Notes on a Nanobody Against Bacterial Ribosomal Protein uL23

The target is the large ribosomal subunit protein uL23, from bacteria.

Target sequence: MITKERLLKTILLPHFSEKATLALENNNTYVFKVSLYATKPVVKAAIEHLFNVTVDGVRIVRLKPKQRLFKGIKGKKKAIKKAYVKLQAGQTIDLAGISA

Starting nanobody, numbered sequentially along the chain: QVQLQESGGGLEQPGGSLRLSCATSGVGYHINTTGWYRQAPGKQRELVATFANNGKIEYADFVEGRFTISRDNAKNTVYLQMNGLRPEDTAVYYCHARALNLRRFEYHDYWGQGTQVTVSS

Structure prediction before any mutation:
Amino acid sequence: MITKERLLKTILLPHFSEKATLALENNNTYVFKVSLYATKPVVKAAIEHLFNVTVDGVRIVRLKPKQRLFKGIKGKKKAIKKAYVKLQAGQTIDLAGISA
Amino acid sequence: QVQLQESGGGLEQPGGSLRLSCATSGVGYHINTTGWYRQAPGKQRELVATFANNGKIEYADFVEGRFTISRDNAKNTVYLQMNGLRPEDTAVYYCHARALNLRRFEYHDYWGQGTQVTVSS
């Protein structure tokens, strides 16, 4: 069962990269870091609720953590999940204020 | 900060028309819903109409098909076309926006200063 609380916890952060910029420019697709437990239906519902938009599709990519050595101490980065969220034509999400 | 600038109020006769405008601007926020509320002297502020970001529109029952809300996305402006005006429509009309703060994922409500609409014979 999908609740409003679970929806709000699913979307963690917008993701900015060269690939994310190309997805937006070419395909009206926004990229977000999402909970490791997120599924396509949950991400769709969360984005539609948070931003009052209509989602045409979701693609989820799970990235394996990379092991890093930092100041002589071995550390693991947390696994991440990225969601590529395509919006209905003519709809947008205003992300301009986040990066600044 | 989301800023709201209303215009278009004034004096009109019963049966007449007015068009209200609300321009929105702001950085760091995603506008989820824009709408109009009104407040007559001695009464509580009441909803008139809303326009959600996804195109969903709602009207209060007292509108009875007389008002139409619309949005020009290029101008970030929401309009309220008011036809068939009645004396009971006399009120200060306020633009309202519900916006999501993108850094904290918190909703905030913003209000304009209001524009007076007066309908009298």

Every structure and every effect on binding described here was computed by a prediction model; none was measured in a laboratory.

The first candidate carried two edits in CDR3, L100V + F105M, made on the starting nanobody, which served as the first template. The binder's Leu100 lay against the target's Leu50 and Phe51, and its Phe105 touched the target's Ile11. For the L100V + F105M variant, we'd expect binding to be stronger than the template's, so both edits were carried forward. Val100 kept the same two neighbors, while Met105 reached Phe51 as well as Ile11. Elsewhere, the backbone of the binder's Gly28 now paired with that of the target's Ala96. The apolar reach of Met105 may have helped, but the edits came together and the credit can't be divided.

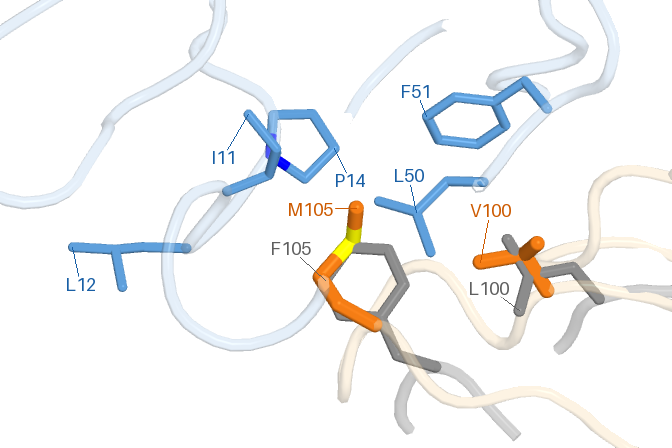
Close-up of L100V + F105M, with the old side chains in gray, the new ones in orange, and the target's Ile11, Leu12, Pro14, Leu50 and Phe51 in blue. In every panel, a dashed line is a polar contact in that particular model; the description keeps to bonds found in a majority of the models.

Next came Y107L, near the end of CDR3. In the template, the side chain of Tyr107 hydrogen-bonded to the backbone of the target's His49 and rested on Leu50. Quick pass on Y107L: it seems, by prediction, to help binding, and it joined the template. Leu107 gave up the hydrogen bond but stayed against Leu50. A likely reason is that a purely apolar side chain suits this leucine better than one carrying a hydroxyl.

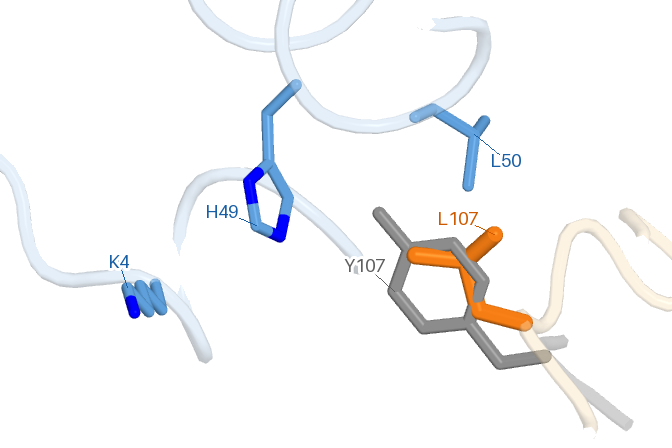
Close-up of Y107L, with the target's Lys4, His49 and Leu50.

The next candidate was L102W, in the middle of CDR3. Leu102 sat among the target's Phe51, Leu95 and Ile98, an apolar setting. Now, when it comes to L102W, predicted binding to the target got worse, and the template stayed as it was. This happened even though Trp102 touched more of the target, adding Pro14, Phe32 and Ile93, and its side chain hydrogen-bonded to the backbone of Asp94. The added contacts don't explain the loss; the sheer size of tryptophan may be the problem.

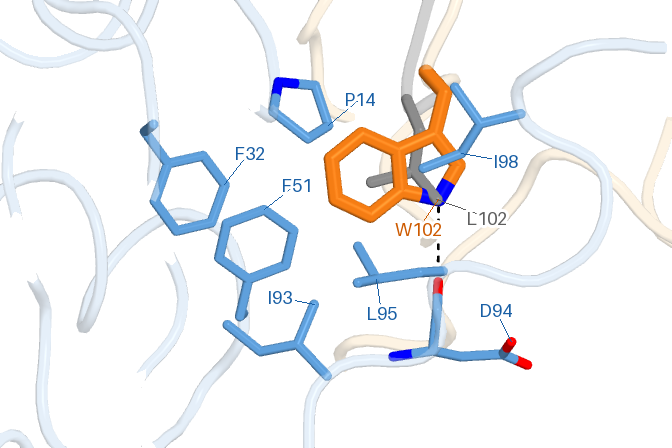
Close-up of L102W, with the target's Pro14, Phe32, Phe51, Ile93, Asp94, Leu95 and Ile98.

Then two edits were tried together, N54T + L107F. Asn54, in CDR2, only grazed the target's Asn52 and Gln91, while Leu107 lay on Leu50. For the N54T + L107F variant, we'd expect binding to be on par with the template's, so neither edit was kept. Thr54 settled against Asn52, and Phe107 spread over Leu8, His49 and Leu50. The extra contact seems to have bought nothing overall, though a gain from one edit could be hiding a cost from the other.

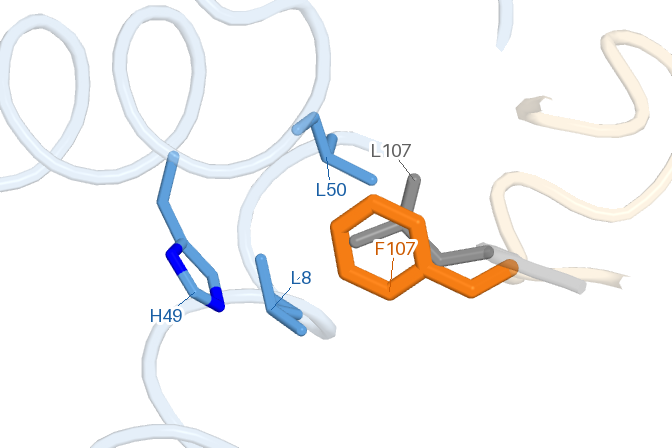
Close-up of N54T + L107F, showing the area around position 107 with the target's Leu8, His49 and Leu50.

M105S returned to CDR3. Met105 was now lying against the target's Ile11, Pro14 and Phe51. Quick pass on M105S: it seems to hurt predicted binding, and by a large margin, so Met105 stayed. Ser105 lost all three of those contacts and offered one side-chain hydrogen bond to the backbone of Ile11. The probable reason is that a small polar side chain can't replace methionine's apolar bulk here.

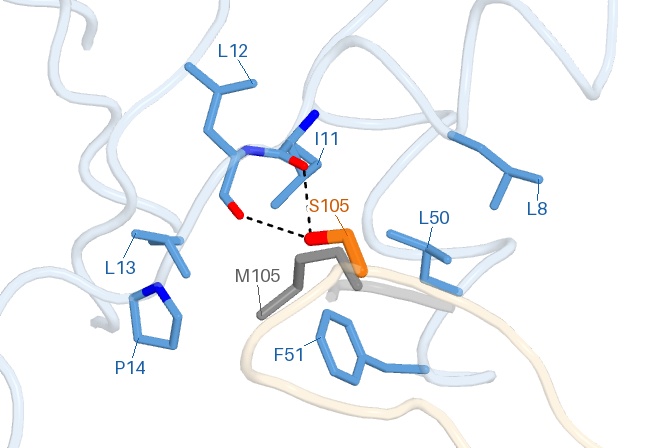
Close-up of M105S, with the target's Leu8, Ile11, Leu12, Leu13, Pro14, Leu50 and Phe51.

Position 102 came up again with L102M. In the template, Leu102 still touched the target's Phe51, Leu95 and Ile98. Now, when it comes to L102M, binding to the target is predicted to get better, and Met102 entered the template. It held on to Phe51 and Ile98 but let go of Leu95. Nearby, the binder's Asn32 gained hydrogen bonds to the target's His49 and Asn52. The same gains appeared in the weaker L102W and M105S candidates, so they can't account for the improvement, and the contacts leave it unexplained.

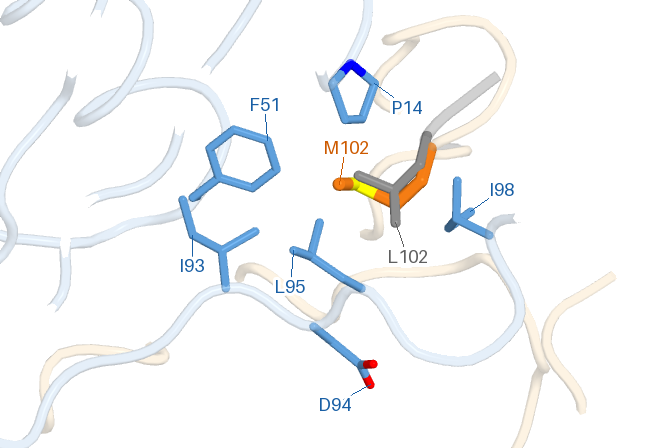
Close-up of L102M, with the target's Pro14, Phe51, Ile93, Asp94, Leu95 and Ile98.

The next edit, G28N, was in CDR1. Gly28 has no side chain, and it met the target through a backbone-to-backbone hydrogen bond with Ala96. For the G28N variant, we'd expect binding to be weaker than the template's, and glycine stayed. The side chain of Asn28 hydrogen-bonded to the backbone of Ile98, but the pairing with Ala96 was gone, as was the contact between the binder's Val27 and the target's Gly97. It may be that the new bond didn't make up for the lost ones.

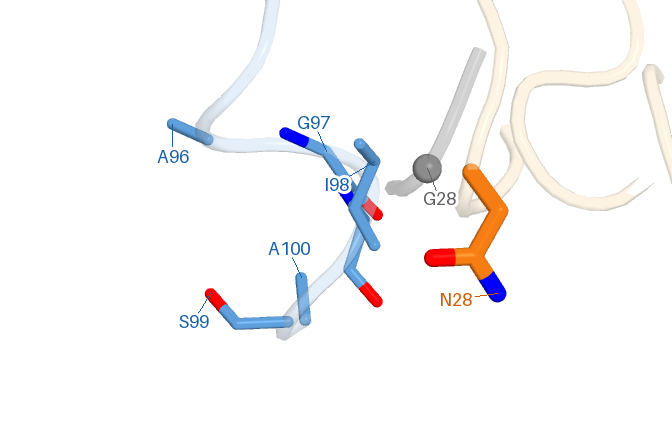
Close-up of G28N, with the target's Ala96, Gly97, Ile98, Ser99 and Ala100.

H30F was also in CDR1. The side chain of His30 hydrogen-bonded to the backbone of the target's Phe51 and Asp94 while lying against Phe51 and Ile93. Quick pass on H30F: it seems to hurt binding badly, according to the prediction, and the template was unchanged. Phe30 kept both apolar contacts but lost both hydrogen bonds, and the backbone bonds from the binder's Gly28 and Asn54 vanished too. The likely lesson is polarity: phenylalanine is aromatic like histidine but can't form those side-chain hydrogen bonds.

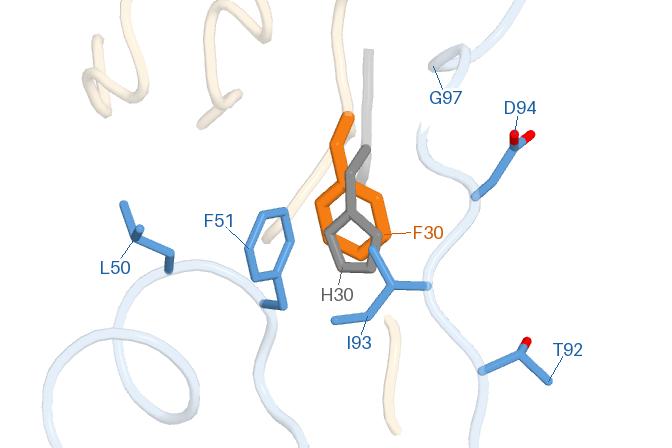
Close-up of H30F, with the target's Leu50, Phe51, Thr92, Ile93, Asp94 and Gly97.

Next was N32F, again in CDR1. The side chain of Asn32 hydrogen-bonded to the backbone of the target's His49 and Leu50 and to Asn52, and its own backbone bonded to Asn52 as well. Now, when it comes to N32F, predicted binding to the target got much worse, and Asn32 stayed. The model couldn't settle on a reliable placement for this candidate, so there are no new contacts to read. A fair guess is that a large apolar ring can't stand in for asparagine's polar amide.

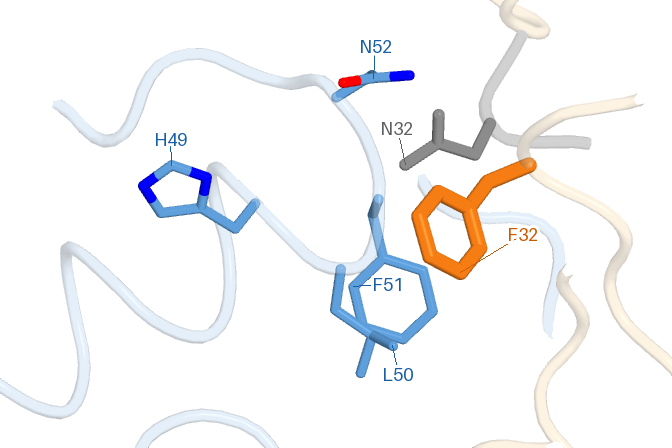
Close-up of N32F, with the target's His49, Leu50, Phe51 and Asn52.

G28V put a different side chain at position 28, where the template's glycine paired backbone to backbone with the target's Ala96. For the G28V variant, we'd expect binding to be weaker than the template's, so it was set aside. Val28 gained apolar contact with Gly97 and Ile98, but the pairing with Ala96 was lost. As with asparagine, the side chain's new contact probably didn't repay the missing backbone bond.

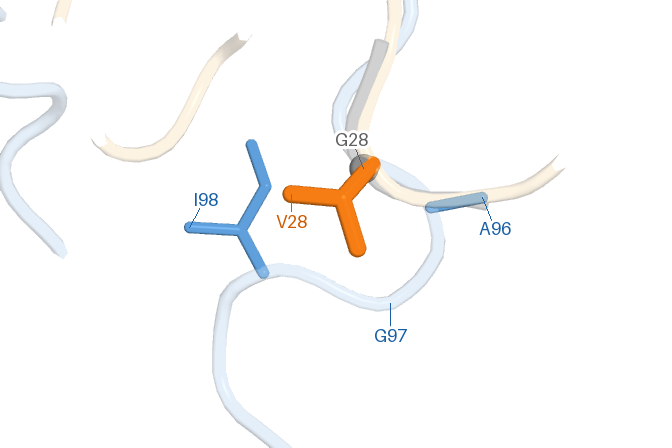
Close-up of G28V, with the target's Ala96, Gly97 and Ile98.

V100W changed CDR3 where Val100 lay against the target's Leu50 and Phe51. Quick pass on V100W: it seems to hurt predicted binding severely, and valine remained in the template. Trp100 kept both neighbors, added Leu8, and formed a side-chain hydrogen bond to the backbone of Leu50. Meanwhile, the binder's Asn32 lost its bond to the backbone of His49. Tryptophan may simply be too large for this spot, pushing neighboring contacts out of place.

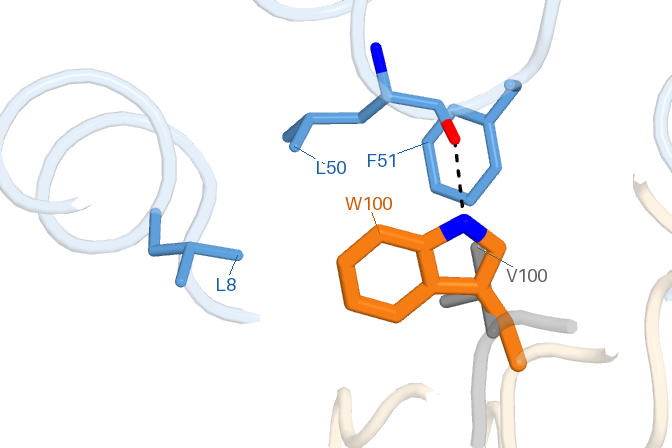
Close-up of V100W, with the target's Leu8, Leu50 and Phe51.

The next candidate paired M102K + M105W. Met102 touched the target's Phe51 and Ile98, and Met105 touched Ile11, Leu12, Pro14 and Phe51. Now, when it comes to M102K + M105W, predicted binding to the target got much worse, and neither edit was adopted. The model gave no trustworthy placement, so the new contacts are unknown. A charged lysine among apolar residues is a plausible culprit, but this candidate can't separate the two edits.

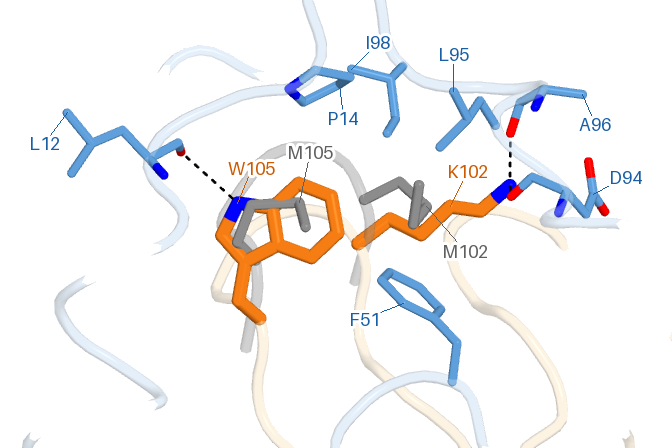
Close-up of M102K + M105W, with the target's Leu12, Pro14, Phe51, Asp94, Leu95, Ala96 and Ile98.

M105F put back the residue the starting nanobody had at this position, now in the improved template. Met105 still lay against the target's Ile11, Leu12, Pro14 and Phe51. For the M105F variant, we'd expect binding to be weaker than the template's, so methionine stayed. Phe105 kept all of those neighbors and added Leu13 and Phe32, while Val27 of the binder lost Gly97. The contacts don't explain why the phenylalanine fared worse.

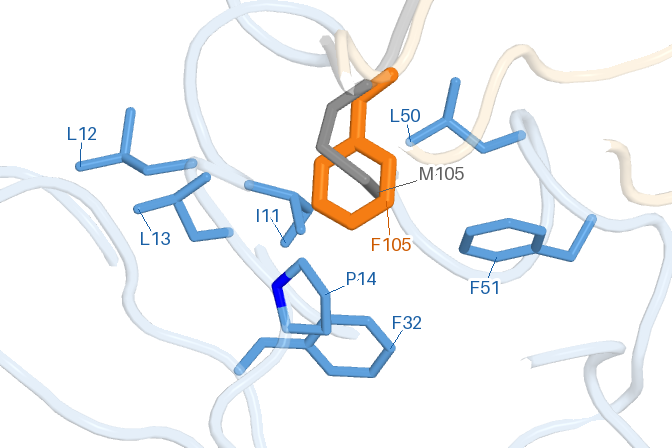
Close-up of M105F, with the target's Ile11, Leu12, Leu13, Pro14, Phe32, Leu50 and Phe51.

Y29W was in CDR1, at the rim of the interface, where Tyr29 came only marginally near the target's Asp94. Quick pass on Y29W: it seems binding-neutral in the prediction, and the template kept its tyrosine. Trp29 was just as remote from Asp94. With so little contact before or after, a small effect is what we'd expect.

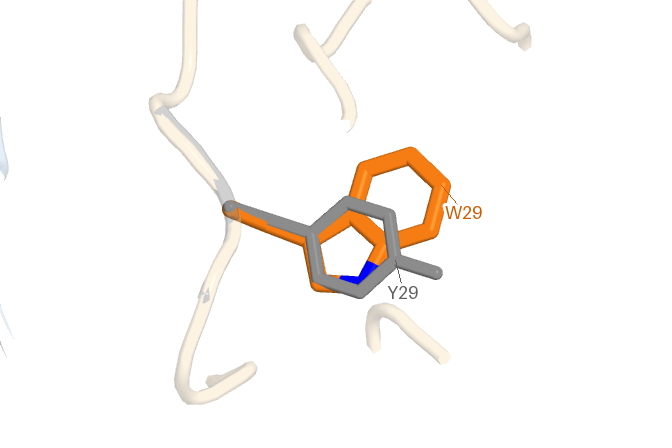
Close-up of Y29W, where no target residue is close enough to be drawn.

N32K went back to the asparagine whose side chain bonded to the backbone of the target's His49 and Leu50 and to Asn52. Now, when it comes to N32K, predicted binding to the target got worse, and the edit was dropped. Lys32 kept its bond to the backbone of His49 and its contact with Asn52, but lost the hydrogen bonds to Leu50 and Asn52. Lysine's longer, charged side chain seems a poor substitute for the compact amide.

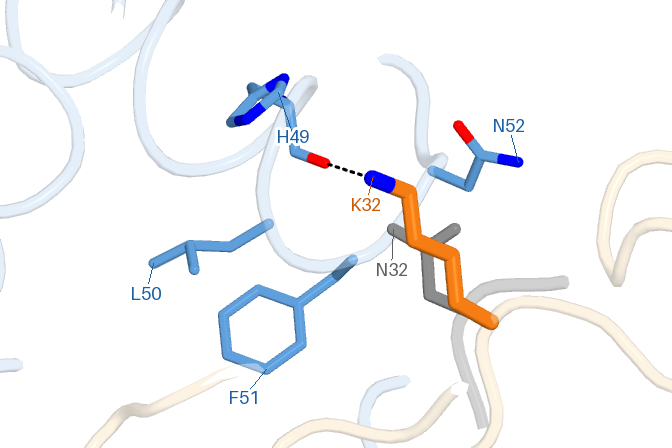
Close-up of N32K, with the target's His49, Leu50, Phe51 and Asn52.

Y29N tried a smaller, polar residue at the rim, where Tyr29 was only loosely near the target's Asp94. For the Y29N variant, we'd expect binding to be on par with the template's, and tyrosine was retained. Asn29 was no closer to Asp94, and the binder's Val27 lost its contact with Gly97. Position 29 probably sits too far out for its side chain to matter much.

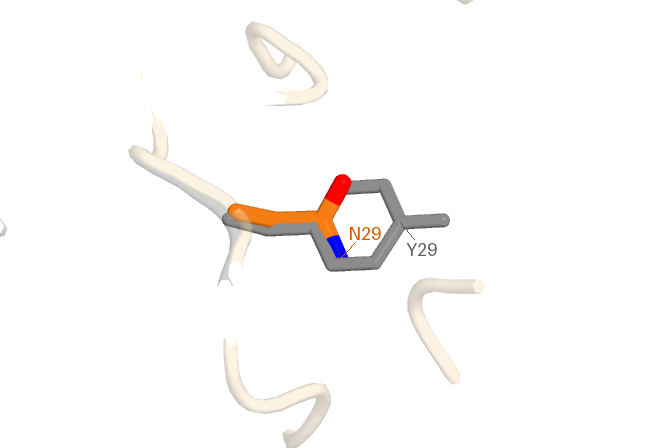
Close-up of Y29N, where no target residue is close enough to be drawn.

N32D swapped asparagine for a residue of nearly the same size but with a negative charge. The starting point was again Asn32, bonded to His49, Leu50 and Asn52 of the target. Quick pass on N32D: it seems to hurt predicted binding by a wide margin, so the template stood. Asp32 kept its backbone bond to Asn52 and touched Phe51, but its side chain no longer bonded to the backbone of His49 or Leu50. Since size hardly changed, the charge is the likely cause.

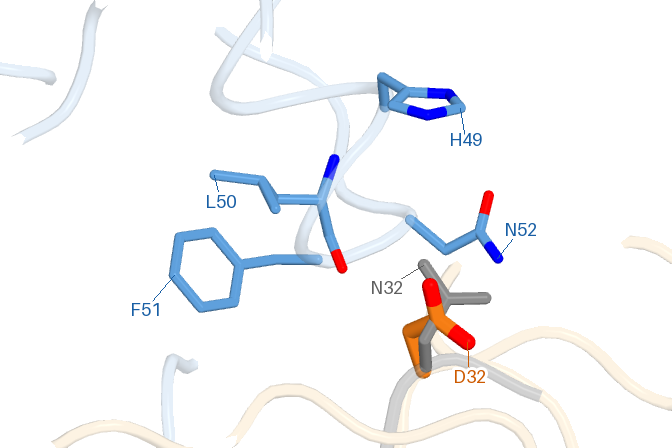
Close-up of N32D, with the target's His49, Leu50, Phe51 and Asn52.

N32L tested an apolar residue of similar size against that same set of hydrogen bonds from Asn32. Now, when it comes to N32L, binding to the target is predicted to get worse, and the template was left alone. Leu32 lay against Phe51 but made none of asparagine's hydrogen bonds, and the binder's Thr33 and Asn54 lost theirs to Asn52. The apolar contact probably couldn't pay for the lost polar ones.

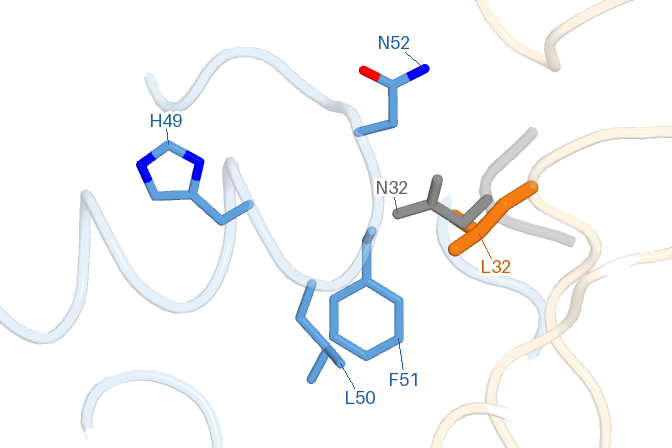
Close-up of N32L, with the target's His49, Leu50, Phe51 and Asn52.

The best design overall was therefore the template carrying L100V, F105M, Y107L and L102M, and its predicted binding was far stronger than the starting nanobody's.

Final sequence: QVQLQESGGGLEQPGGSLRLSCATSGVGYHINTTGWYRQAPGKQRELVATFANNGKIEYADFVEGRFTISRDNAKNTVYLQMNGLRPEDTAVYYCHARAVNMRRMELHDYWGQGTQVTVSS

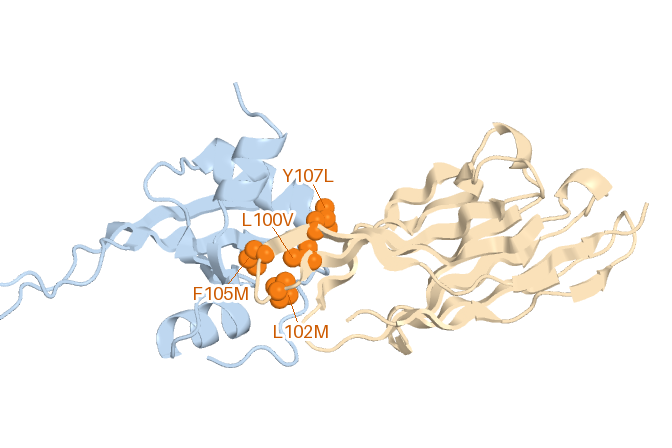
The whole final complex, with the target in pale blue, the binder in pale orange, and the side chains that differ from the start as orange spheres.

What does this target want from a binder? The predictions favor an apolar CDR3 surface against Ile11, Leu12, Pro14, Leu50, Phe51 and Ile98 of the target, built from side chains of moderate size. Methionine did best at 105, ahead of phenylalanine and far ahead of serine. Methionine also beat leucine at 102, and tryptophan there was worse than leucine. At 100, valine was far better than tryptophan, though its advantage over leucine was never tested alone. At 107, leucine was favored over tyrosine, and phenylalanine looked equivalent, but only alongside N54T.

CDR1 has a different job, which is hydrogen bonding to the target's exposed backbone and to Asn52. The predictions favor asparagine at 32 over phenylalanine, leucine, lysine and aspartate, and histidine at 30 over phenylalanine. They also favor glycine at 28, where both side chains tried cost the backbone pairing with Ala96. Position 29 tolerated what was tried and is a poor place to look for gains.

The things to avoid are tryptophan at 100 or 102, a small polar residue at 105, and trading away CDR1's hydrogen bonds for apolar contact. Lysine at 102 and tryptophan at 105 remain suspects, since they were only tried together. Finally, more contact didn't reliably mean stronger predicted binding: several candidates touched more of the target and still fared worse.